# Designing a minibinder against a phage macro domain

The target is a macro domain-containing protein from the bacteriophage family Straboviridae, and the sequence here may be just one domain of it. The site spans helices and loops with a mix of nonpolar and charged side chains. A 65-residue minibinder meets it with two helices and an N-terminal loop.

Target sequence: MIIKEIDGDIVQLFREGNKIAHGCNCFHTMGAGVAGQLAKAFPGILKADKTHWPKGDLSKLGNYGSYYKHDAGYCFNLYTQYEPGPNVDYGAIANSFSKLNEMYVTTYSTPEIYIPKIGAGIAGGDWDIISKLINAVTPNLDIIVVNYKAY

Starting binder: MKVTKEEAKELLKIFKKSYDNKKESFKERREEAGGKDPAFYDYADKVIDLQYKQAKNIFKKLIEQ

Computed backbone of the complex, before any changes:
């Protein structure tokens, strides 16, 4: 569940060895927002997206992919919308976070995972709804919401 | 920040509406394709139904606790 909200930089948090997650479309585009910043700094994030599923494959929707960089951390690509743009899919948010949570159901530790406000920016979603969806499906995750703040 | 049973019921309604809209959108795409690529649209219908069932089951479990 969401346990706190911080000011920070999700790209830097990944570089520092943390687990992060972000929202993705199903069409291999990471040109804008947090996804764009991550793909620019770490091209392997987009490469992992392209490796697992064909462009436009509907089976991505409501799933997630993972990317590990040995000198950084884990990045989870959550497929929270089908097409790019203001196309948030609340069911895909619930399904993708539930599947991520299932990876940790049997562990005795609860991982910290840093996220932006997934679905609320370019995707056009209501964060009050999205935060409740996330909390409903992530009892085995400690989620930290990151708001970008320039120093 | 635990979700209440009443909040889970409201989320289920929002969720159902989102999936109904997606099914209608893909029905329209199939019609616009004019009979081209029927295997893709048959697959899309099955995937959308499966995704709905998966997410619905999550919220049903929360309501029925």
């Amino acid at each position: 569940m969401i346990i706190k909200e911080i000011d920070g930089d999700i790209v830097q948090l990944f570089r520092e060895g943390n687990k992060i997650a972000h929202g993705c479309n199903c069409f291999h585009t990471m040109g804008a927002g947090v996804a764009g910043q991550l793909a620019k700094a770490f091209p392997g994030i987009l490469k992992a997206d392209k490796t697992h599923w064909p462009k436009g494959d509907l089976s991505k929707l409501g799933n997630y992919g993972s990317y590990y960089k040995h000198d950084a951390g884990y990045c989870f690509n959550l497929y929270t919308q089908y097409e790019p743009g203001p196309n948030v899919d609340y069911g895909a948010i619930a399904n993708s976070f539930s599947k991520l949570n299932e990876m940790y159901v049997t562990t005795y530790s609860t991982p910290e995972i840093y996220i932006p406000k997934i679905g609320a920016g370019i995707a056009g979603g209501d964060w009050d709804i999205i935060s409740k969806l996330i909390n409903a499906v992530t009892p085995n995750l400690d989620i930290i919401v990151v708001n970008y703040k320039a120093y | 920040m635990k979700v209440t049973k009443e909040e889970a019921k409201e989320l289920l309604k929002i969720f159902k509406k989102s999936y109904d809209n997606k099914k209608e959108s893909f029905k329209e795409r199939r019609e616009e394709a004019g009979g081209k690529d029927p295997a893709f649209y048959d697959y899309a219908d099955k995937v959308i139904d499966l995704q709905y069932k998966q997410a619905k089951n999550i919220f049903k479990k929360l309501i029925e606790q």

All structures and binding outcomes here are computed, and none is measured. Each candidate is made from the best design so far and compared with it.

## Helix 2 and the N-terminus

Which direction does predicted binding move with Met1Gly + Gln54Glu?

Upward, and both substitutions carry forward. Binder position 1 only grazes the target with either residue. On helix 2, Gln54 merely brushes target Asn95 and Lys99, whereas Glu54 forms a salt bridge with Lys99. That charge pairing is the likelier cause, though neither substitution is tested alone.

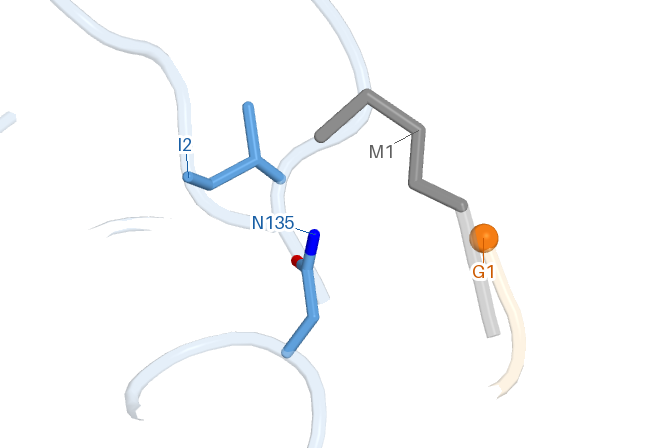
Met1Gly near target Ile2 and Asn135, with the old side chain in gray, the new one in orange and target residues in blue. In every panel, a dashed line is a polar contact in that particular model; a bond that most other predictions lack is treated as absent in the text.

Would the Gln51Asn candidate be expected to bind more weakly than the best design so far, or more strongly?

Probably neither, so Gln51 stays. This helix 2 glutamine hydrogen-bonds to the backbone of target Leu58 and Leu61. The shorter asparagine bonds to target Asp89 and Asn95 instead, and the backbone hydrogen bond with Asn95 survives. One set of polar contacts seems to substitute for the other.

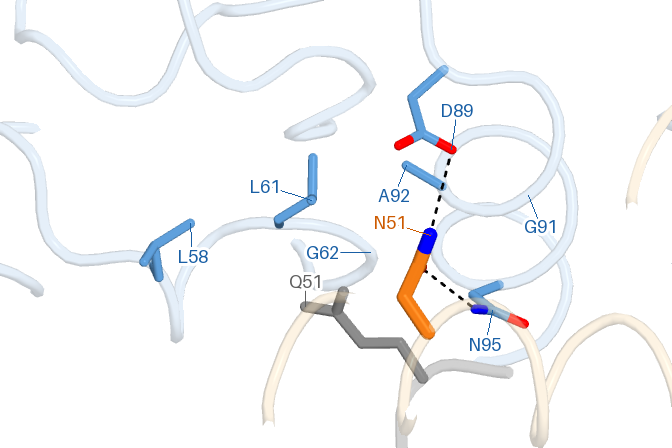
Gln51Asn with target Leu58, Leu61, Asp89 and Asn95.

Is the modelled effect of Gln51Asp + Glu54Gln on affinity enhancing, neutral or detrimental?

Detrimental, and the candidate is dropped. Asp51 bonds to target Asn95 but gives up the bonds to the Leu58 and Leu61 backbone and sets a negative charge near target Asp89. Gln54 loses the salt bridge with target Lys99. Repulsion, lost attraction or both could be responsible.

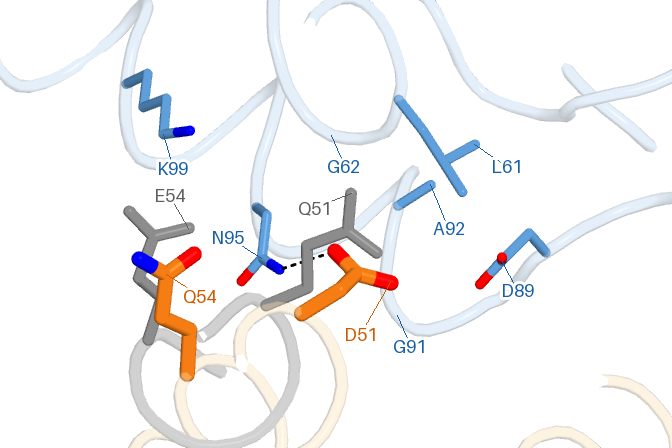
Gln51Asp + Glu54Gln with target Leu61, Asp89, Asn95 and Lys99.

Suppose Phe40Glu + Gln51Arg were introduced. What would happen to binding?

It is predicted to weaken, so neither is kept. On helix 2, Phe40 only skims target Tyr82, and Glu40 makes no lasting contact. Arg51 keeps the bond to the backbone of target Leu61, loses the one to Leu58 and brings a positive charge close to target Lys99. With Asp89 and Lys99 both nearby, position 51 may suit neither charge, although each charged residue comes with a second substitution.

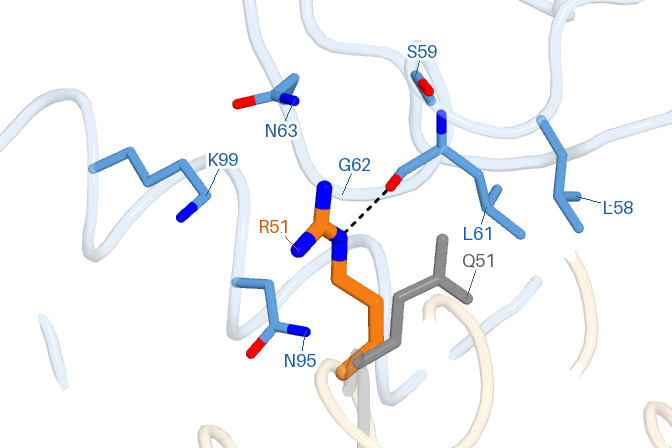
Gln51Arg with target Leu58, Leu61, Asn95 and Lys99.

## Helix 1 and its neighbors

Which way does computed binding go with Lys22Tyr?

Downward, so Lys22 remains. From helix 1, the lysine lies against target Leu61 and forms a salt bridge with target Asp89. Tyrosine rests on Asp89 and hydrogen-bonds to the backbone of target Asn87. A neutral ring is apparently a poor exchange for a positive charge beside this carboxylate.

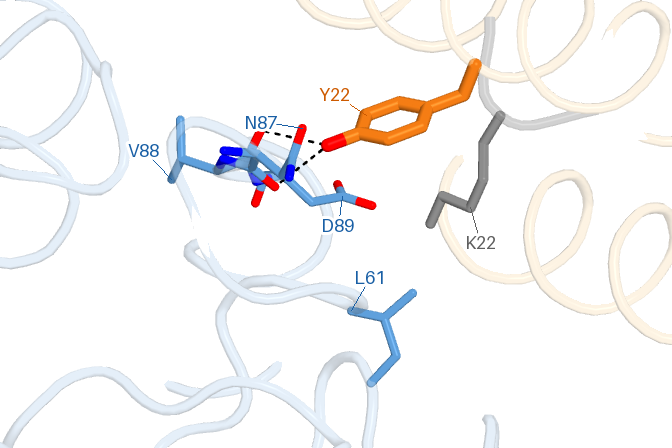
Lys22Tyr with target Leu61, Asn87 and Asp89.

Would Phe26Ile + Val47Gln bind more weakly or more strongly in the model?

More weakly, most likely, and the pair is discarded. Phe26 on helix 1 covers target Leu58 and Tyr82, while the smaller isoleucine reaches only Leu58. On helix 2, Val47 touches that same leucine, but Gln47 lies against target Ser59 instead. Thinner nonpolar packing on these target residues plausibly explains the loss.

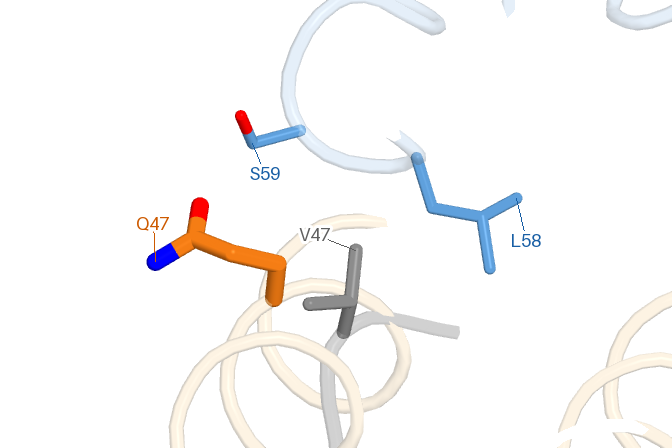
Val47Gln with target Leu58 and Ser59.

How would you classify the predicted effect of Phe26Gln + Arg29Lys: enhancing, neutral or detrimental?

Detrimental, and the best design so far stands. Gln26 has no stable target contact, leaving target Leu58 and Tyr82 without the phenyl ring. Further along helix 1, Lys29 preserves the salt bridge that Arg29 makes with target Glu83. Suspicion therefore falls mainly on position 26.

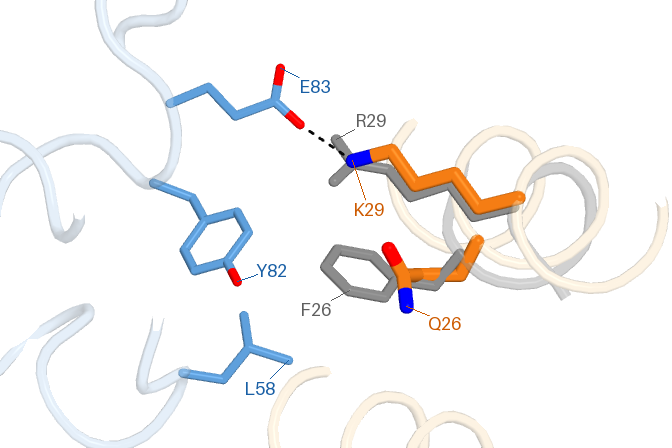
Phe26Gln + Arg29Lys with target Leu58, Tyr82 and Glu83.

Suppose the binder carried Lys2Arg. How would its modelled binding respond?

Probably very little, and Lys2 is retained. In the binder's N-terminal loop, the lysine just brushes target Met1, and arginine finds no steady partner. The charge is unchanged and there is little contact to lose.

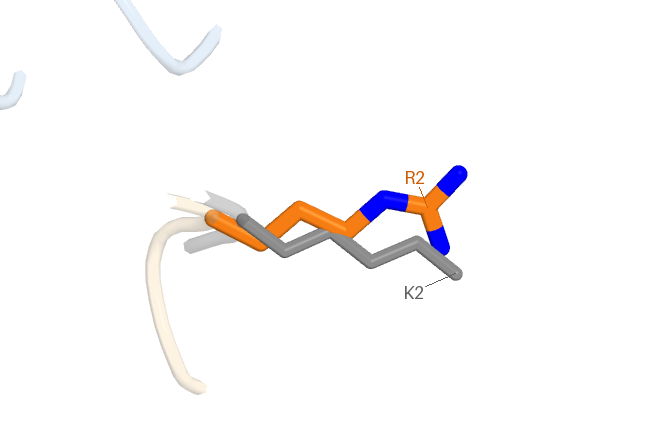
Lys2Arg, with no target residue close enough to be drawn.

In which direction does Lys17Glu shift predicted binding?

In neither; it stays about flat, and the substitution is not adopted. Neither side chain at this helix 1 position holds a contact with the target, which probably explains why even a charge reversal is tolerated.

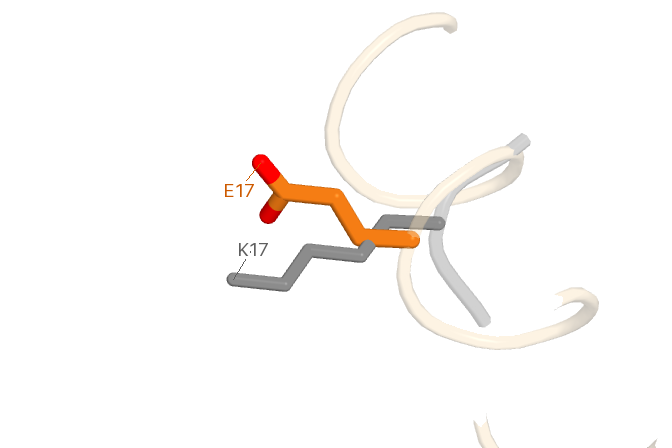
Lys17Glu, with no target residue near enough to appear.

## The C-terminal end of helix 2

Would Ile58Leu + Phe59Leu be expected to bind more weakly than the best design so far, or more strongly?

More strongly, most likely, and both substitutions are kept. Binder Ile58 rests on target Val137, whereas leucine settles against target Ala94, Asn95 and Ser98. Phe59 contacts target Leu133, Ala136 and Val137, but Leu59 has no consistent partner. Binder Ala55 also gains contact with target Gly91. A closer fit along the target helix bearing Ala94 may outweigh the lost ring, but the two effects cannot be separated.

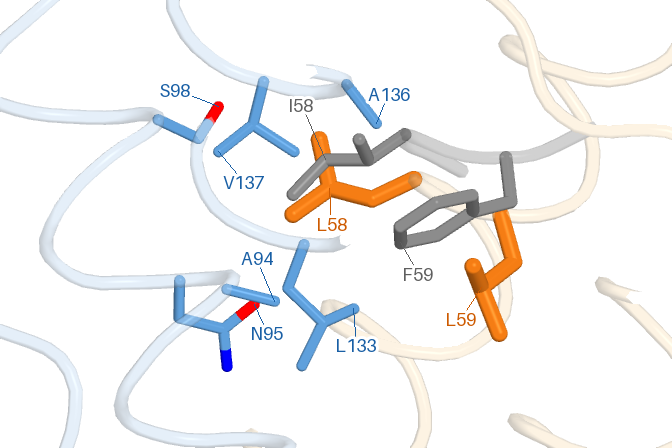
Ile58Leu + Phe59Leu with target Ala94, Asn95, Ser98, Leu133, Ala136 and Val137.

Is Leu58Gln predicted to be enhancing, neutral or detrimental for affinity?

Strongly detrimental, so the binder keeps its leucine. Glutamine hydrogen-bonds to target Ser98 and touches Val137, but the leucine's packing on Ala94, Asn95 and Ser98 is gone. This single substitution suggests that the spot needs a nonpolar side chain, and that a hydrogen bond does not repay the cost of taking an amide out of water.

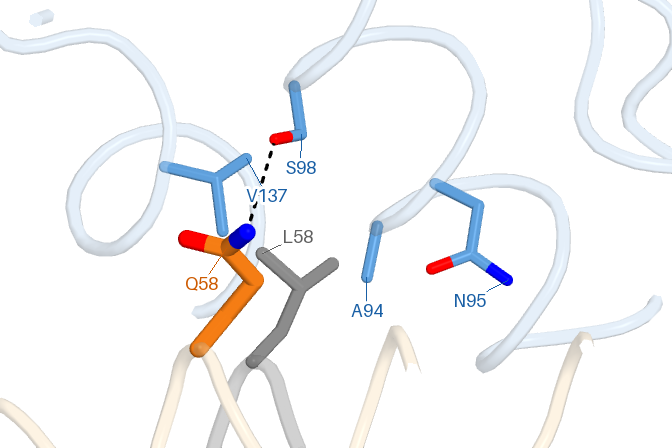
Leu58Gln with target Ala94, Asn95, Ser98 and Val137.

Suppose Ala55Tyr + Leu58His were introduced. What would the model show for binding?

It would probably weaken sharply, and the candidate is rejected. Ala55 sits against target Gly91. The much larger tyrosine spreads over Gly91, Ala94 and Asn95 and bonds to the backbone of Gly91 and Ala92. His58 trades the leucine's contacts for target Val137, and binder Gln51 loses part of its hold on the target loop. Crowding at 55, polarity at 58 or both may be at fault.

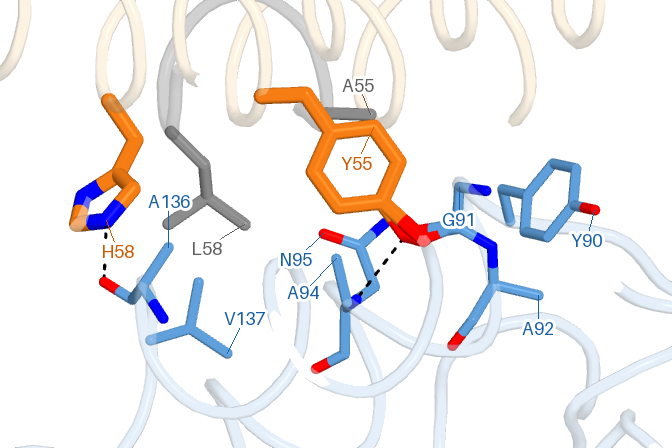
Ala55Tyr + Leu58His with target Gly91, Ala92, Ala94, Asn95 and Val137.

## Across both helices

Which direction does computed binding move with Ser18Gln?

Upward, and Gln18 joins the best design so far. On helix 1, serine scarcely reaches target Asp89 and Tyr90. The longer glutamine hydrogen-bonds to the backbone of target Val88 and Tyr90 and lies against Tyr90. Its amide, both a donor and an acceptor, seems well matched to this stretch of backbone.

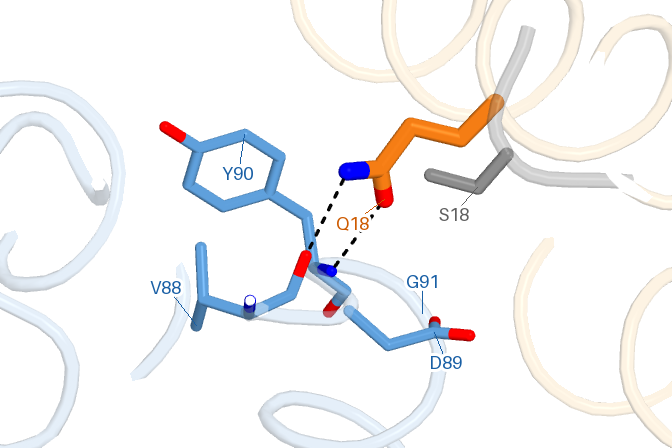
Ser18Gln with target Val88, Asp89 and Tyr90.

Would the Ala8Leu + Gln51Gly candidate be the weaker or the stronger binder in the model?

Probably neither; they are roughly equal, and the pair is not kept. Ala8 on helix 1 has no regular contact, and leucine only grazes target Ala136. Gly51 loses the bonds to the backbone of target Leu58 and Leu61 but retains the backbone bond with Asn95. Together with the asparagine result, this suggests that the Gln51 side chain is dispensable.

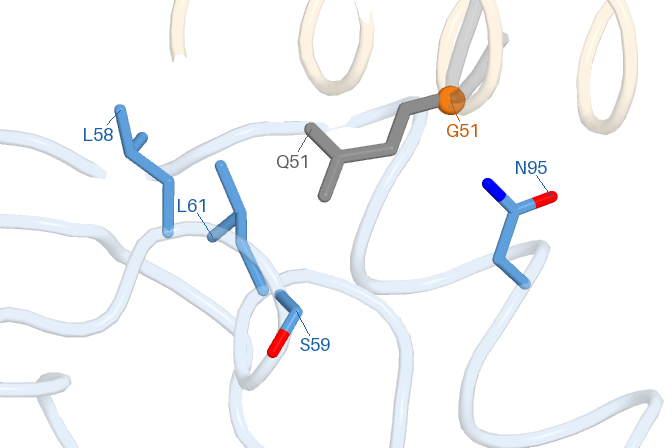
Gln51Gly with target Leu58, Leu61 and Asn95.

How does the predicted effect of Gly1Leu + Leu11His rate: enhancing, neutral or detrimental?

Detrimental, so both are set aside. Binder Gly1 has a backbone hydrogen bond with target Asn135, which leucine replaces with a glancing touch. On helix 1, His11 contacts target Leu133 just as Leu11 does. A polar ring may suit that nonpolar partner less well, but the contacts do not settle which substitution matters.

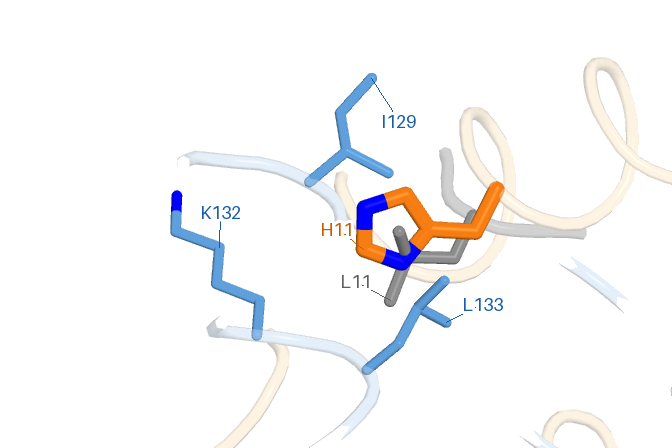
Leu11His with target Ile129, Lys132 and Leu133.

Suppose Ile48Ser + Glu54Ser were introduced. What would become of binding?

It is predicted to weaken greatly, and neither carries forward. Ile48 on helix 2 leans on target Leu58, while serine makes no lasting contact. Ser54 hydrogen-bonds to target Asn95 but loses the salt bridge with Lys99. Binder Phe26 also comes away from target Leu58 and Tyr82. Losing nonpolar packing and a charge pair together could account for so large a drop.

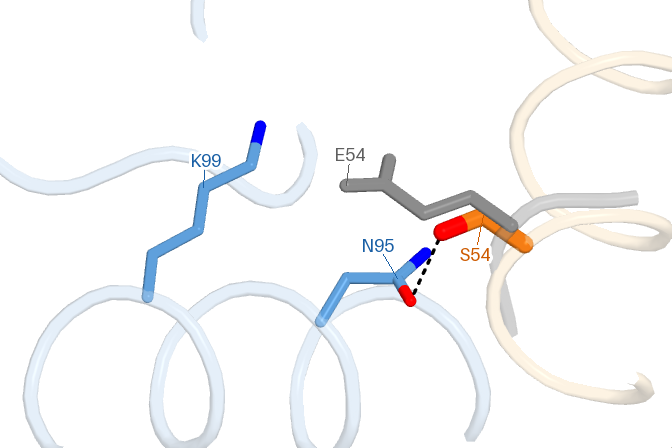
Glu54Ser with target Asn95 and Lys99.

Which way does modelled binding go with Glu28Gln + Val47Lys?

Nowhere much, and the best design so far is unchanged. Position 28 on helix 1 stays clear of the target with either residue. Val47 contacts target Leu58 and Ser59, and Lys47 still lies on Leu58 while hydrogen-bonding to Ser59. Lysine's hydrocarbon stem may stand in for valine, as the earlier glutamine did not.

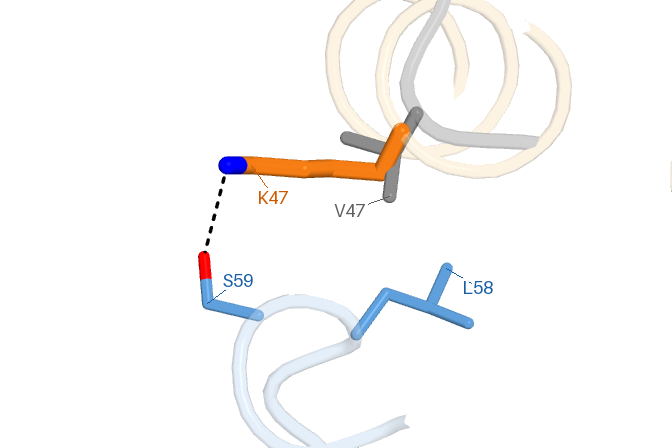
Val47Lys with target Leu58 and Ser59.

Would Phe15Val be expected to bind more weakly than the best design so far, or more strongly?

More strongly, most likely, and it is adopted. Phe15 on helix 1 touches target Tyr90, Gly91 and Leu133. Valine keeps Tyr90 and Gly91, while binder Leu59 takes up Leu133 and binder Leu11 gains target Ile129 and Lys132. Removing the bulky ring may let these neighbors sit closer.

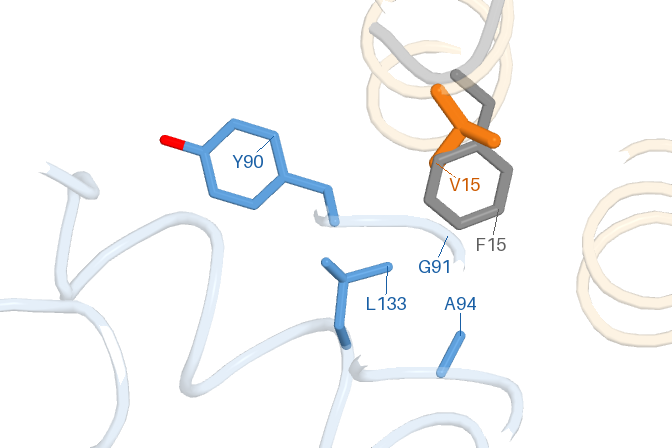
Phe15Val with target Tyr90, Gly91, Ala94 and Leu133.

## What this target wants from a binder

The best design overall carries Met1Gly + Phe15Val + Ser18Gln + Gln54Glu + Ile58Leu + Phe59Leu. It is predicted to bind far better than the starting design, with a confidently modelled interface.

Final binder: GKVTKEEAKELLKIVKKQYDNKKESFKERREEAGGKDPAFYDYADKVIDLQYKEAKNLLKKLIEQ

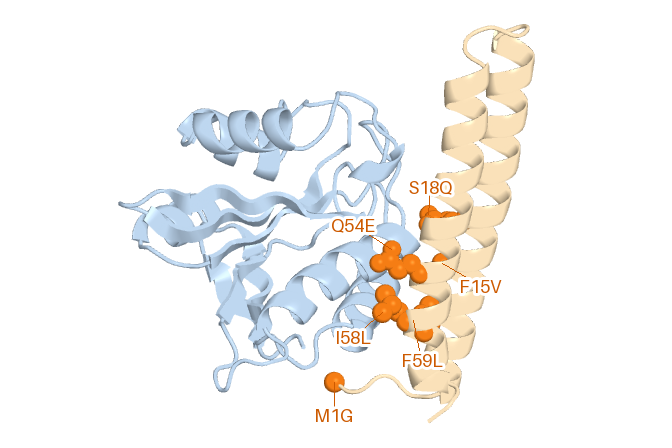
The whole final complex, with the target in pale blue, the binder in pale orange and side chains that differ from the start as orange spheres.

The predictions favor nonpolar side chains of well-matched size. Binder position 58 prefers leucine against target Ala94, Ser98 and Val137, and position 15 prefers valine to phenylalanine over target Tyr90 and Gly91. Binder Phe26 and Ile48 cover target Leu58, and binder Leu11 and Leu59 meet target Leu133, though the evidence for those four comes from paired substitutions.

Among polar contacts, the predictions favor glutamine at binder position 18 for the backbone of target Val88 and Tyr90, lysine at 22 for target Asp89 and, less certainly, glutamate at 54 for target Lys99. Binder Arg29 pairs with target Glu83. Positions 2, 17 and 28 appear tolerant, as does 51 when uncharged.

The clearest things to avoid are a polar residue at binder position 58 and loss of the positive charge at 22. Paired substitutions also caution against a charge at 51, a bulky ring at 55 and stripping nonpolar cover from target Leu58.